Scientist: The target is a cyanobacterial MPN domain-containing protein, or possibly one domain of it: MLSLTPSQIEQLITQAQTCYPEECCGLLLGHNKTVREIWPTENTWTLEFSQGMPELLPPNPQAQSRHDRFAIAPTAILKAQKYARTQDLAIIGIYHSHPDHPAIPSEYDRVIAWDIYSYLILSVENQQVTTYRSWQLDGDRQFQEEPIQINS

The starting design is an 89-residue minibinder: SKYEKYKKRLKQLVKDFNSALEEEAEKDNPDIDESLKTFEKLAKQFKEFRKILKKEGDDAFDDFLNIAIFMEIMSIQMVEELKKERAKQ

Structure prediction before any mutation:
Amino acid sequence: MLSLTPSQIEQLITQAQTCYPEECCGLLLGHNKTVREIWPTENTWTLEFSQGMPELLPPNPQAQSRHDRFAIAPTAILKAQKYARTQDLAIIGIYHSHPDHPAIPSEYDRVIAWDIYSYLILSVENQQVTTYRSWQLDGDRQFQEEPIQINS
Amino acid sequence: SKYEKYKKRLKQLVKDFNSALEEEAEKDNPDIDESLKTFEKLAKQFKEFRKILKKEGDDAFDDFLNIAIFMEIMSIQMVEELKKERAKQ
């Protein structure tokens, strides 16, 4: 069960709506399944993935923009890890938005997923978040839904 | 089985990448040349594993192949960023 406050959910909603129609992304900092801080990151899906990597990724040439894909640079992860250590926190999850699609992981989401993290997905339809759901990979790398608890 | 062998190898390589990234985060003054060696080694290991999985030609390993490809990209991104930092010395 992933635990967030109403203020944290509002922060995620604001970012997802502001980034629409592109995918937003970022990291969840905390302990166990309790989120303490939201760490927004730039969606860095760029020409590097398009120019050098299409033959290395599963074939889906339509998914070549930040409208359908997200990426978090390893240097952004490194910066977040350094910050989290100063606060006695850890990275416990990743979030991103799905513009005009359900809050359900795509095949791309599964391929890039790290098995130790919660994956919070916000569905944004017409610039409004309509739902959000959290997911975890099981031992066979298949996403299973994780309940979300909103604590005041 | 060959499936379990590849699954175990992939899990270890991903663990090695995550550990390398966490260790890099713990350093106040990292040695850029040592960091480059670490992530260049990881990029090579994921590339070699990707090639092994591709030669199998068996779609039972497609998930392992896709993960190896993604992790190779992540490792190369770290190498490129570290090279940029070294050039600023």

Where do they meet?

Colleague: Every structure and binding outcome here comes from a prediction model, with nothing measured in an assay. The binder's helix 1 lies against target W114, L78, Q81, K82 and R85. Its helix 3 covers a largely hydrophobic surface made of target F49, M53, P74, T75, V111 and I112, and reaches the charged E107, R110 and R141.

Scientist: I'll call the best design so far the parent, and every edit is to the binder. The first is E22A, in helix 1, where the glutamate grazes target Q81 and R85. What happens?

Colleague: Predicted binding is essentially unchanged, so the parent stays. Alanine still brushes Q81, and binder I73 picks up target L56. The glutamate probably contributes little from the rim.

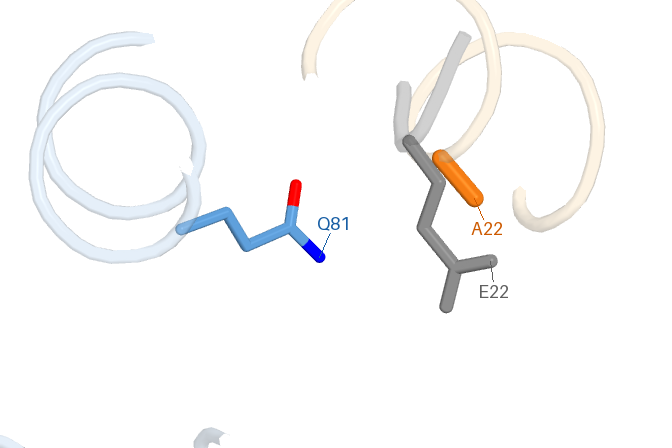
E22A beside target Q81, with the old side chain in gray, the new one in orange and target residues in blue. The close-ups each come from a single predicted structure, whose polar contacts are dashed; the discussion ignores those that don't recur across predictions.

Scientist: What about D62N, in helix 3? The aspartate has no lasting contact with the target.

Colleague: That mutant is more likely to bind, by the model, and becomes the parent. Asparagine has no lasting contact either, so the contacts don't explain the gain. Removing a negative charge near an acidic part of the target might help, but that is a guess.

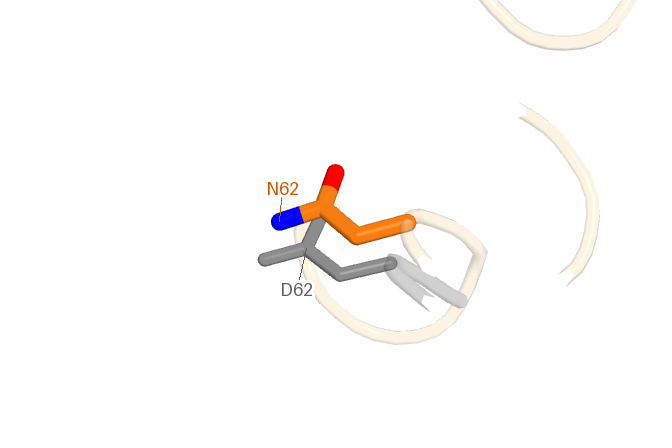
D62N, with no target residue close enough to be drawn.

Scientist: Further along helix 3, F70 rests against target M53 and I112. How does F70L do?

Colleague: It is predicted to weaken binding and is dropped. Leucine keeps I112 but no longer reaches M53, and binder F17 loses target W114. An aromatic ring seems to fill this hydrophobic space better than the smaller leucine.

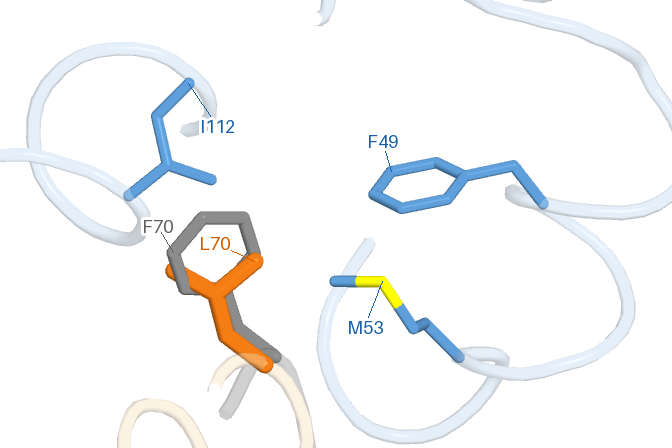
F70L with target F49, M53 and I112.

Scientist: And I67P, in the same helix, where isoleucine leans on target R141?

Colleague: The model makes this mutant less likely to bind, so the parent stands. Proline touches target V111 in place of R141. It also lacks the backbone NH that a helix uses for hydrogen bonding, so it may disturb a stretch that presents several interface residues.

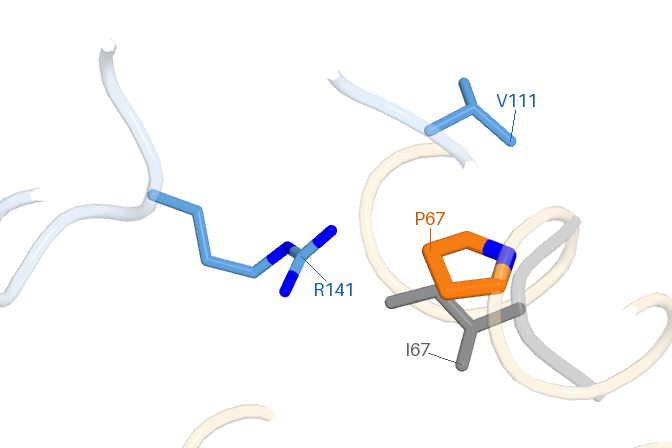
I67P with target V111 and R141.

Scientist: N18P puts a proline in helix 1, where the asparagine sits against target W114. What does that do?

Colleague: It is predicted to strengthen binding, and it is carried forward. Proline touches W114 too, so the contacts offer no clear reason. Its nonpolar ring may suit the tryptophan better than a short amide does, despite the usual cost of proline in a helix.

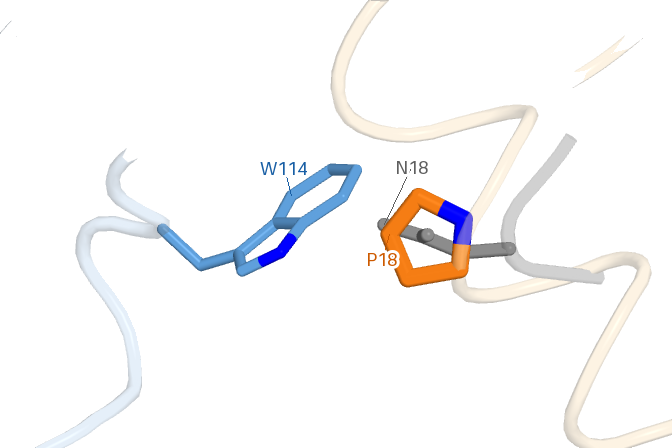
N18P with target W114.

Scientist: The next mutant combines D28N, F70Y and E72I. D28, in a loop, forms a salt bridge with target R85. In helix 3, F70 contacts target I112 and E72 skims target M53.

Colleague: This one is far less likely to bind, by the model, and is discarded. The model can't place the binder with any confidence, so there are no new contacts to trust. Losing the salt bridge could matter, as could swapping a charge for a hydrophobic group at 72, but no edit can be singled out.

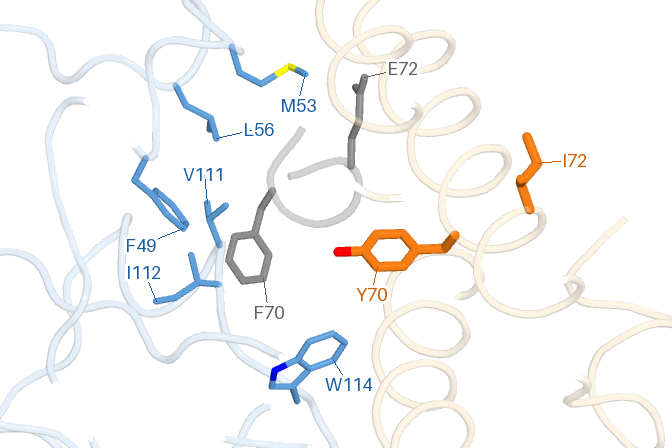
F70Y and E72I, laid onto the parent's pose, with target F49, M53, L56, V111, I112 and W114.

Scientist: Now take P18R, E26K and F70Y together. P18 lies against target W114, E26 only just reaches R85, and F70 touches I112.

Colleague: Together they are predicted to strengthen binding, giving a new parent. R18 keeps W114, extends to target I116 and forms a salt bridge with target D115. K26 remains marginal at R85, Y70 keeps I112, and binder M71 loses W114. Arginine's long stem and positive tip suit a hydrophobic patch next to an acid, though the credit belongs to the set. Tyrosine at 70 is evidently tolerated in this company.

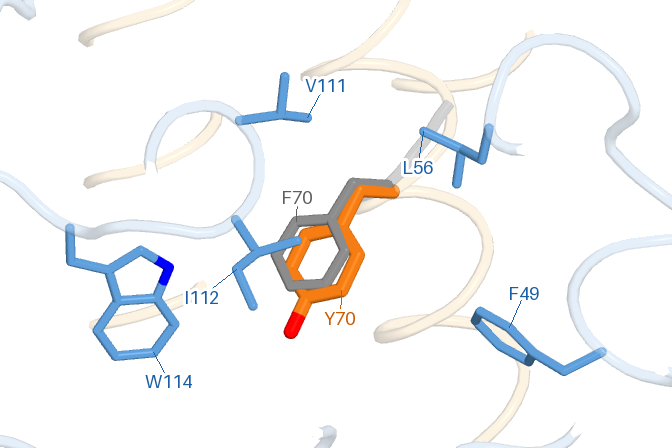
F70Y with target F49, L56, V111, I112 and W114.

Scientist: L21, in helix 1, nestles against target I77. Does L21I make a difference?

Colleague: Hardly any to predicted binding, and the parent is kept. Isoleucine contacts target L78 instead. Binder I69 trades target L56 for G52, and binder I73 loses target M53. A hydrophobic side chain of the same size appears to serve about as well.

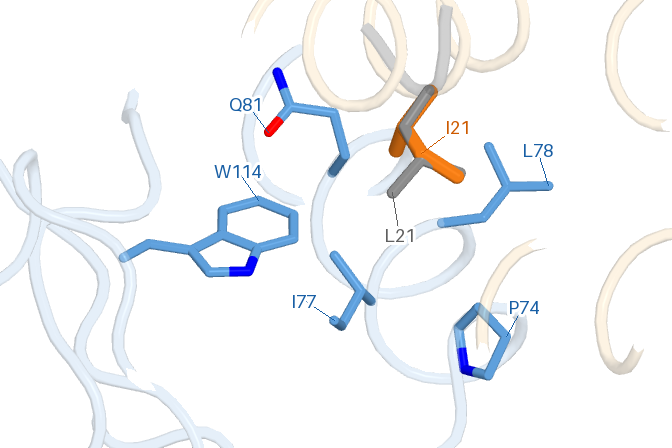
L21I with target P74, I77, L78, Q81 and W114.

Scientist: What of R18A, E22Q and K26E, all in helix 1? R18 has target W114, I116 and the D115 salt bridge, while E22 grazes Q81 and K26 grazes R85.

Colleague: The model rates the mutant much less likely to bind, and it goes no further. A18 holds on to W114 alone, Q22 still brushes Q81, and E26 settles against R85. I suspect the loss of arginine's reach and charge, although this mutant doesn't isolate that.

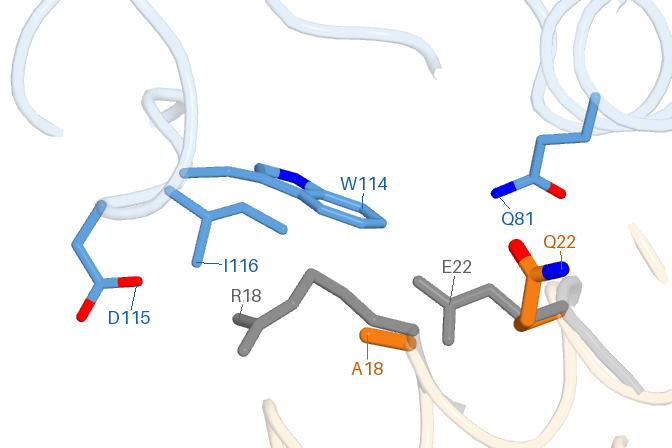
R18A and E22Q with target Q81, W114, D115 and I116.

Scientist: Then consider R18F by itself, replacing that same arginine at target W114, D115 and I116.

Colleague: It is predicted to weaken binding sharply, so arginine stays. Phenylalanine touches W114 but gives up I116 and the salt bridge. Binder V14 gains contact with W114 while binder F17 loses it. Bulk alone seems a poor substitute for a flexible chain with a positive end, which supports the suspicion about R18A.

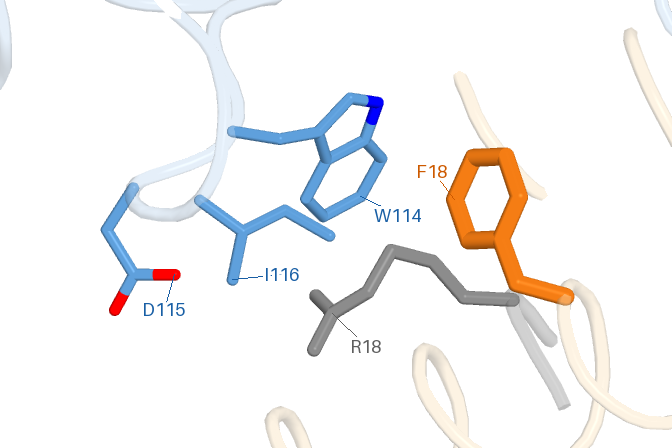
R18F with target W114, D115 and I116.

Scientist: Another mutant has L21V in helix 1, with M74A and E81L in helix 3. The old residues contact target I77, P74 and T75, respectively.

Colleague: Binding is predicted to be much weaker, and the parent remains. The binder shifts on the target. V21 only skims I77, L78 and Q81, while A74 and L81 keep their partners. Binder F17 gains target P74, and binder Q77 hydrogen-bonds to target E48 but leaves F49. Binder A25 and I67 lose target K82 and R141. Shrinking two hydrophobic side chains may loosen the fit, but E81L could share the blame.

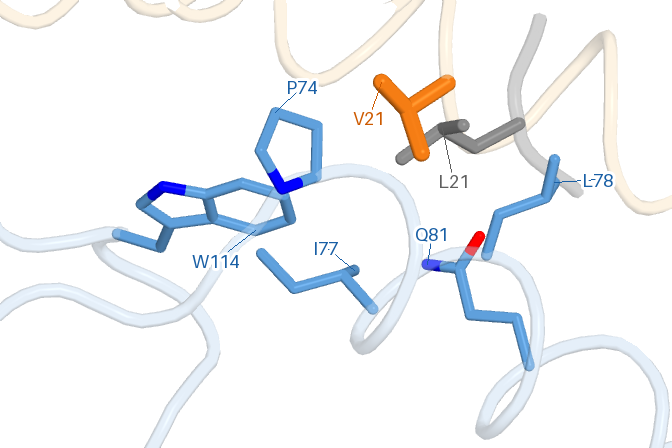
L21V with target P74, I77, L78, Q81 and W114.

Scientist: I69, in helix 3, touches target M53, E55 and L56, all in a loop. How does I69G fare?

Colleague: By the model it is more likely to bind, and it takes over as the parent. Glycine merely brushes target G52. However, binder Y70 gains target M53 and binder M71 regains W114. Binder A25 loses target K82, and K26 comes close to the like charge of R85. Perhaps removing the side chain lets helix 3 settle more snugly against the loop, outweighing glycine's poor helix propensity.

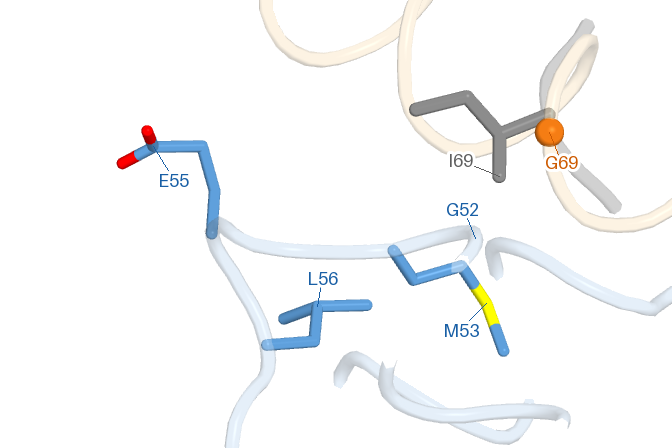
I69G with target G52, M53, E55 and L56.

Scientist: So K26 now sits against target R85, positive beside positive. What does K26E do on its own?

Colleague: It leaves the predicted chance of binding about level and isn't adopted. E26 makes only slight contact with R85, binder D28 forms a salt bridge with that arginine, and binder A25 recovers target K82. The charge at 26 seems to matter little, perhaps because solvent screens it.

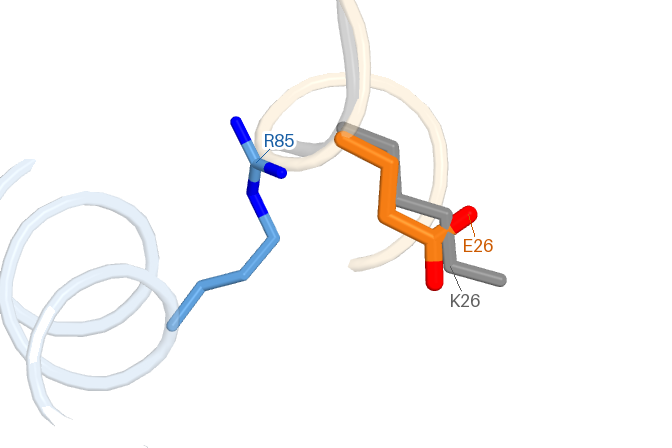
K26E with target R85.

Scientist: And I67V? In this parent, the isoleucine contacts both target V111 and R141.

Colleague: The model sees no real change, so isoleucine stays. Valine keeps V111 and lets go of R141. Binder K7 gains a hydrogen bond to the backbone of target G139, and K26 is no longer near R85's charge. Since the R141 contact looks dispensable, proline's earlier cost more plausibly came from the backbone.

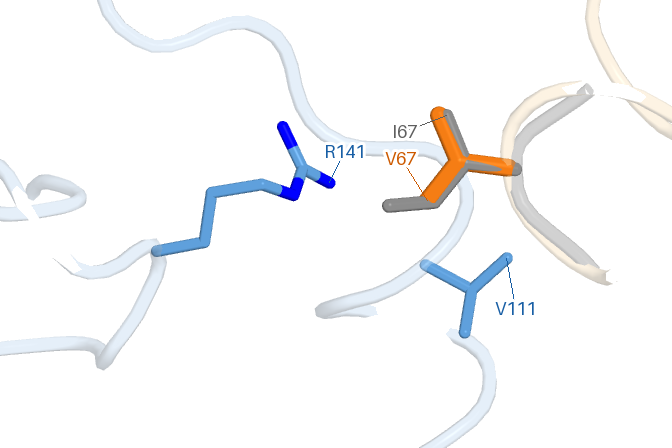
I67V with target V111 and R141.

Scientist: In helix 1, V14 has only a glancing contact with target W114. What comes of V14E?

Colleague: The mutant is about as likely to bind as the parent, by the model, and isn't kept. E14 forms a salt bridge with target R141 and binder K11 forms one with target D115. Binder K7 bonds to the target G139 backbone and A25 gains target K82, while binder N66 loses target L56. Exposed salt bridges may barely repay the cost of displacing water.

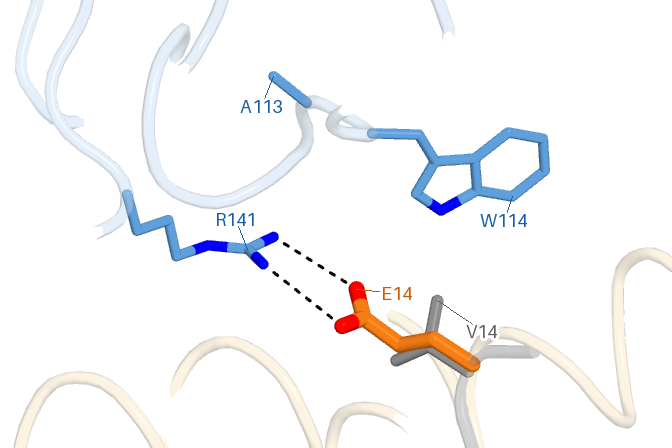
V14E with target A113, W114 and R141.

Scientist: Which design comes out best overall?

Colleague: The parent carrying N18R, E26K, D62N, I69G and F70Y. It has a confidently modelled interface and is predicted to be far more likely to bind than the start. Its sequence is: SKYEKYKKRLKQLVKDFRSALEEEAKKDNPDIDESLKTFEKLAKQFKEFRKILKKEGDDAFNDFLNIAGYMEIMSIQMVEELKKERAKQ

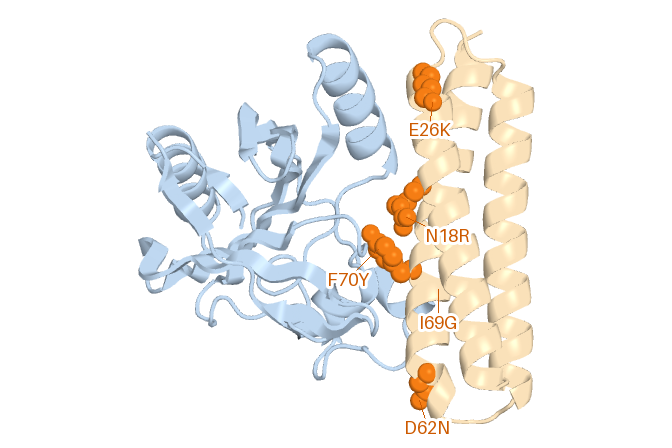
The final complex, with the target pale blue, the binder pale orange and side chains that differ from the start as orange spheres.

Scientist: What does this target want from a binder?

Colleague: The predictions favor hydrophobic coverage from both helices. Binder F17 and M71 meet target W114, L21 meets I77, and M74 and M78 cover P74. Position 70 favors an aromatic ring over leucine, with tyrosine spanning target F49, M53 and I112. Arginine is favored at 18, along target W114 and I116, although its D115 salt bridge isn't seen in the final model. Glycine beats isoleucine at 69, and asparagine beats aspartate at 62.

At the edge, binder K7 and D63 pair with target D140 and R110, though neither is tested by an edit. Positions 14, 22 and 26 look permissive, leucine or isoleucine serves at 21, and isoleucine or valine at 67. The predictions argue against proline at 67, phenylalanine at 18 and probably alanine there too. They also disfavor L21V with M74A and E81L, and D28N with F70Y and E72I, though only as combinations.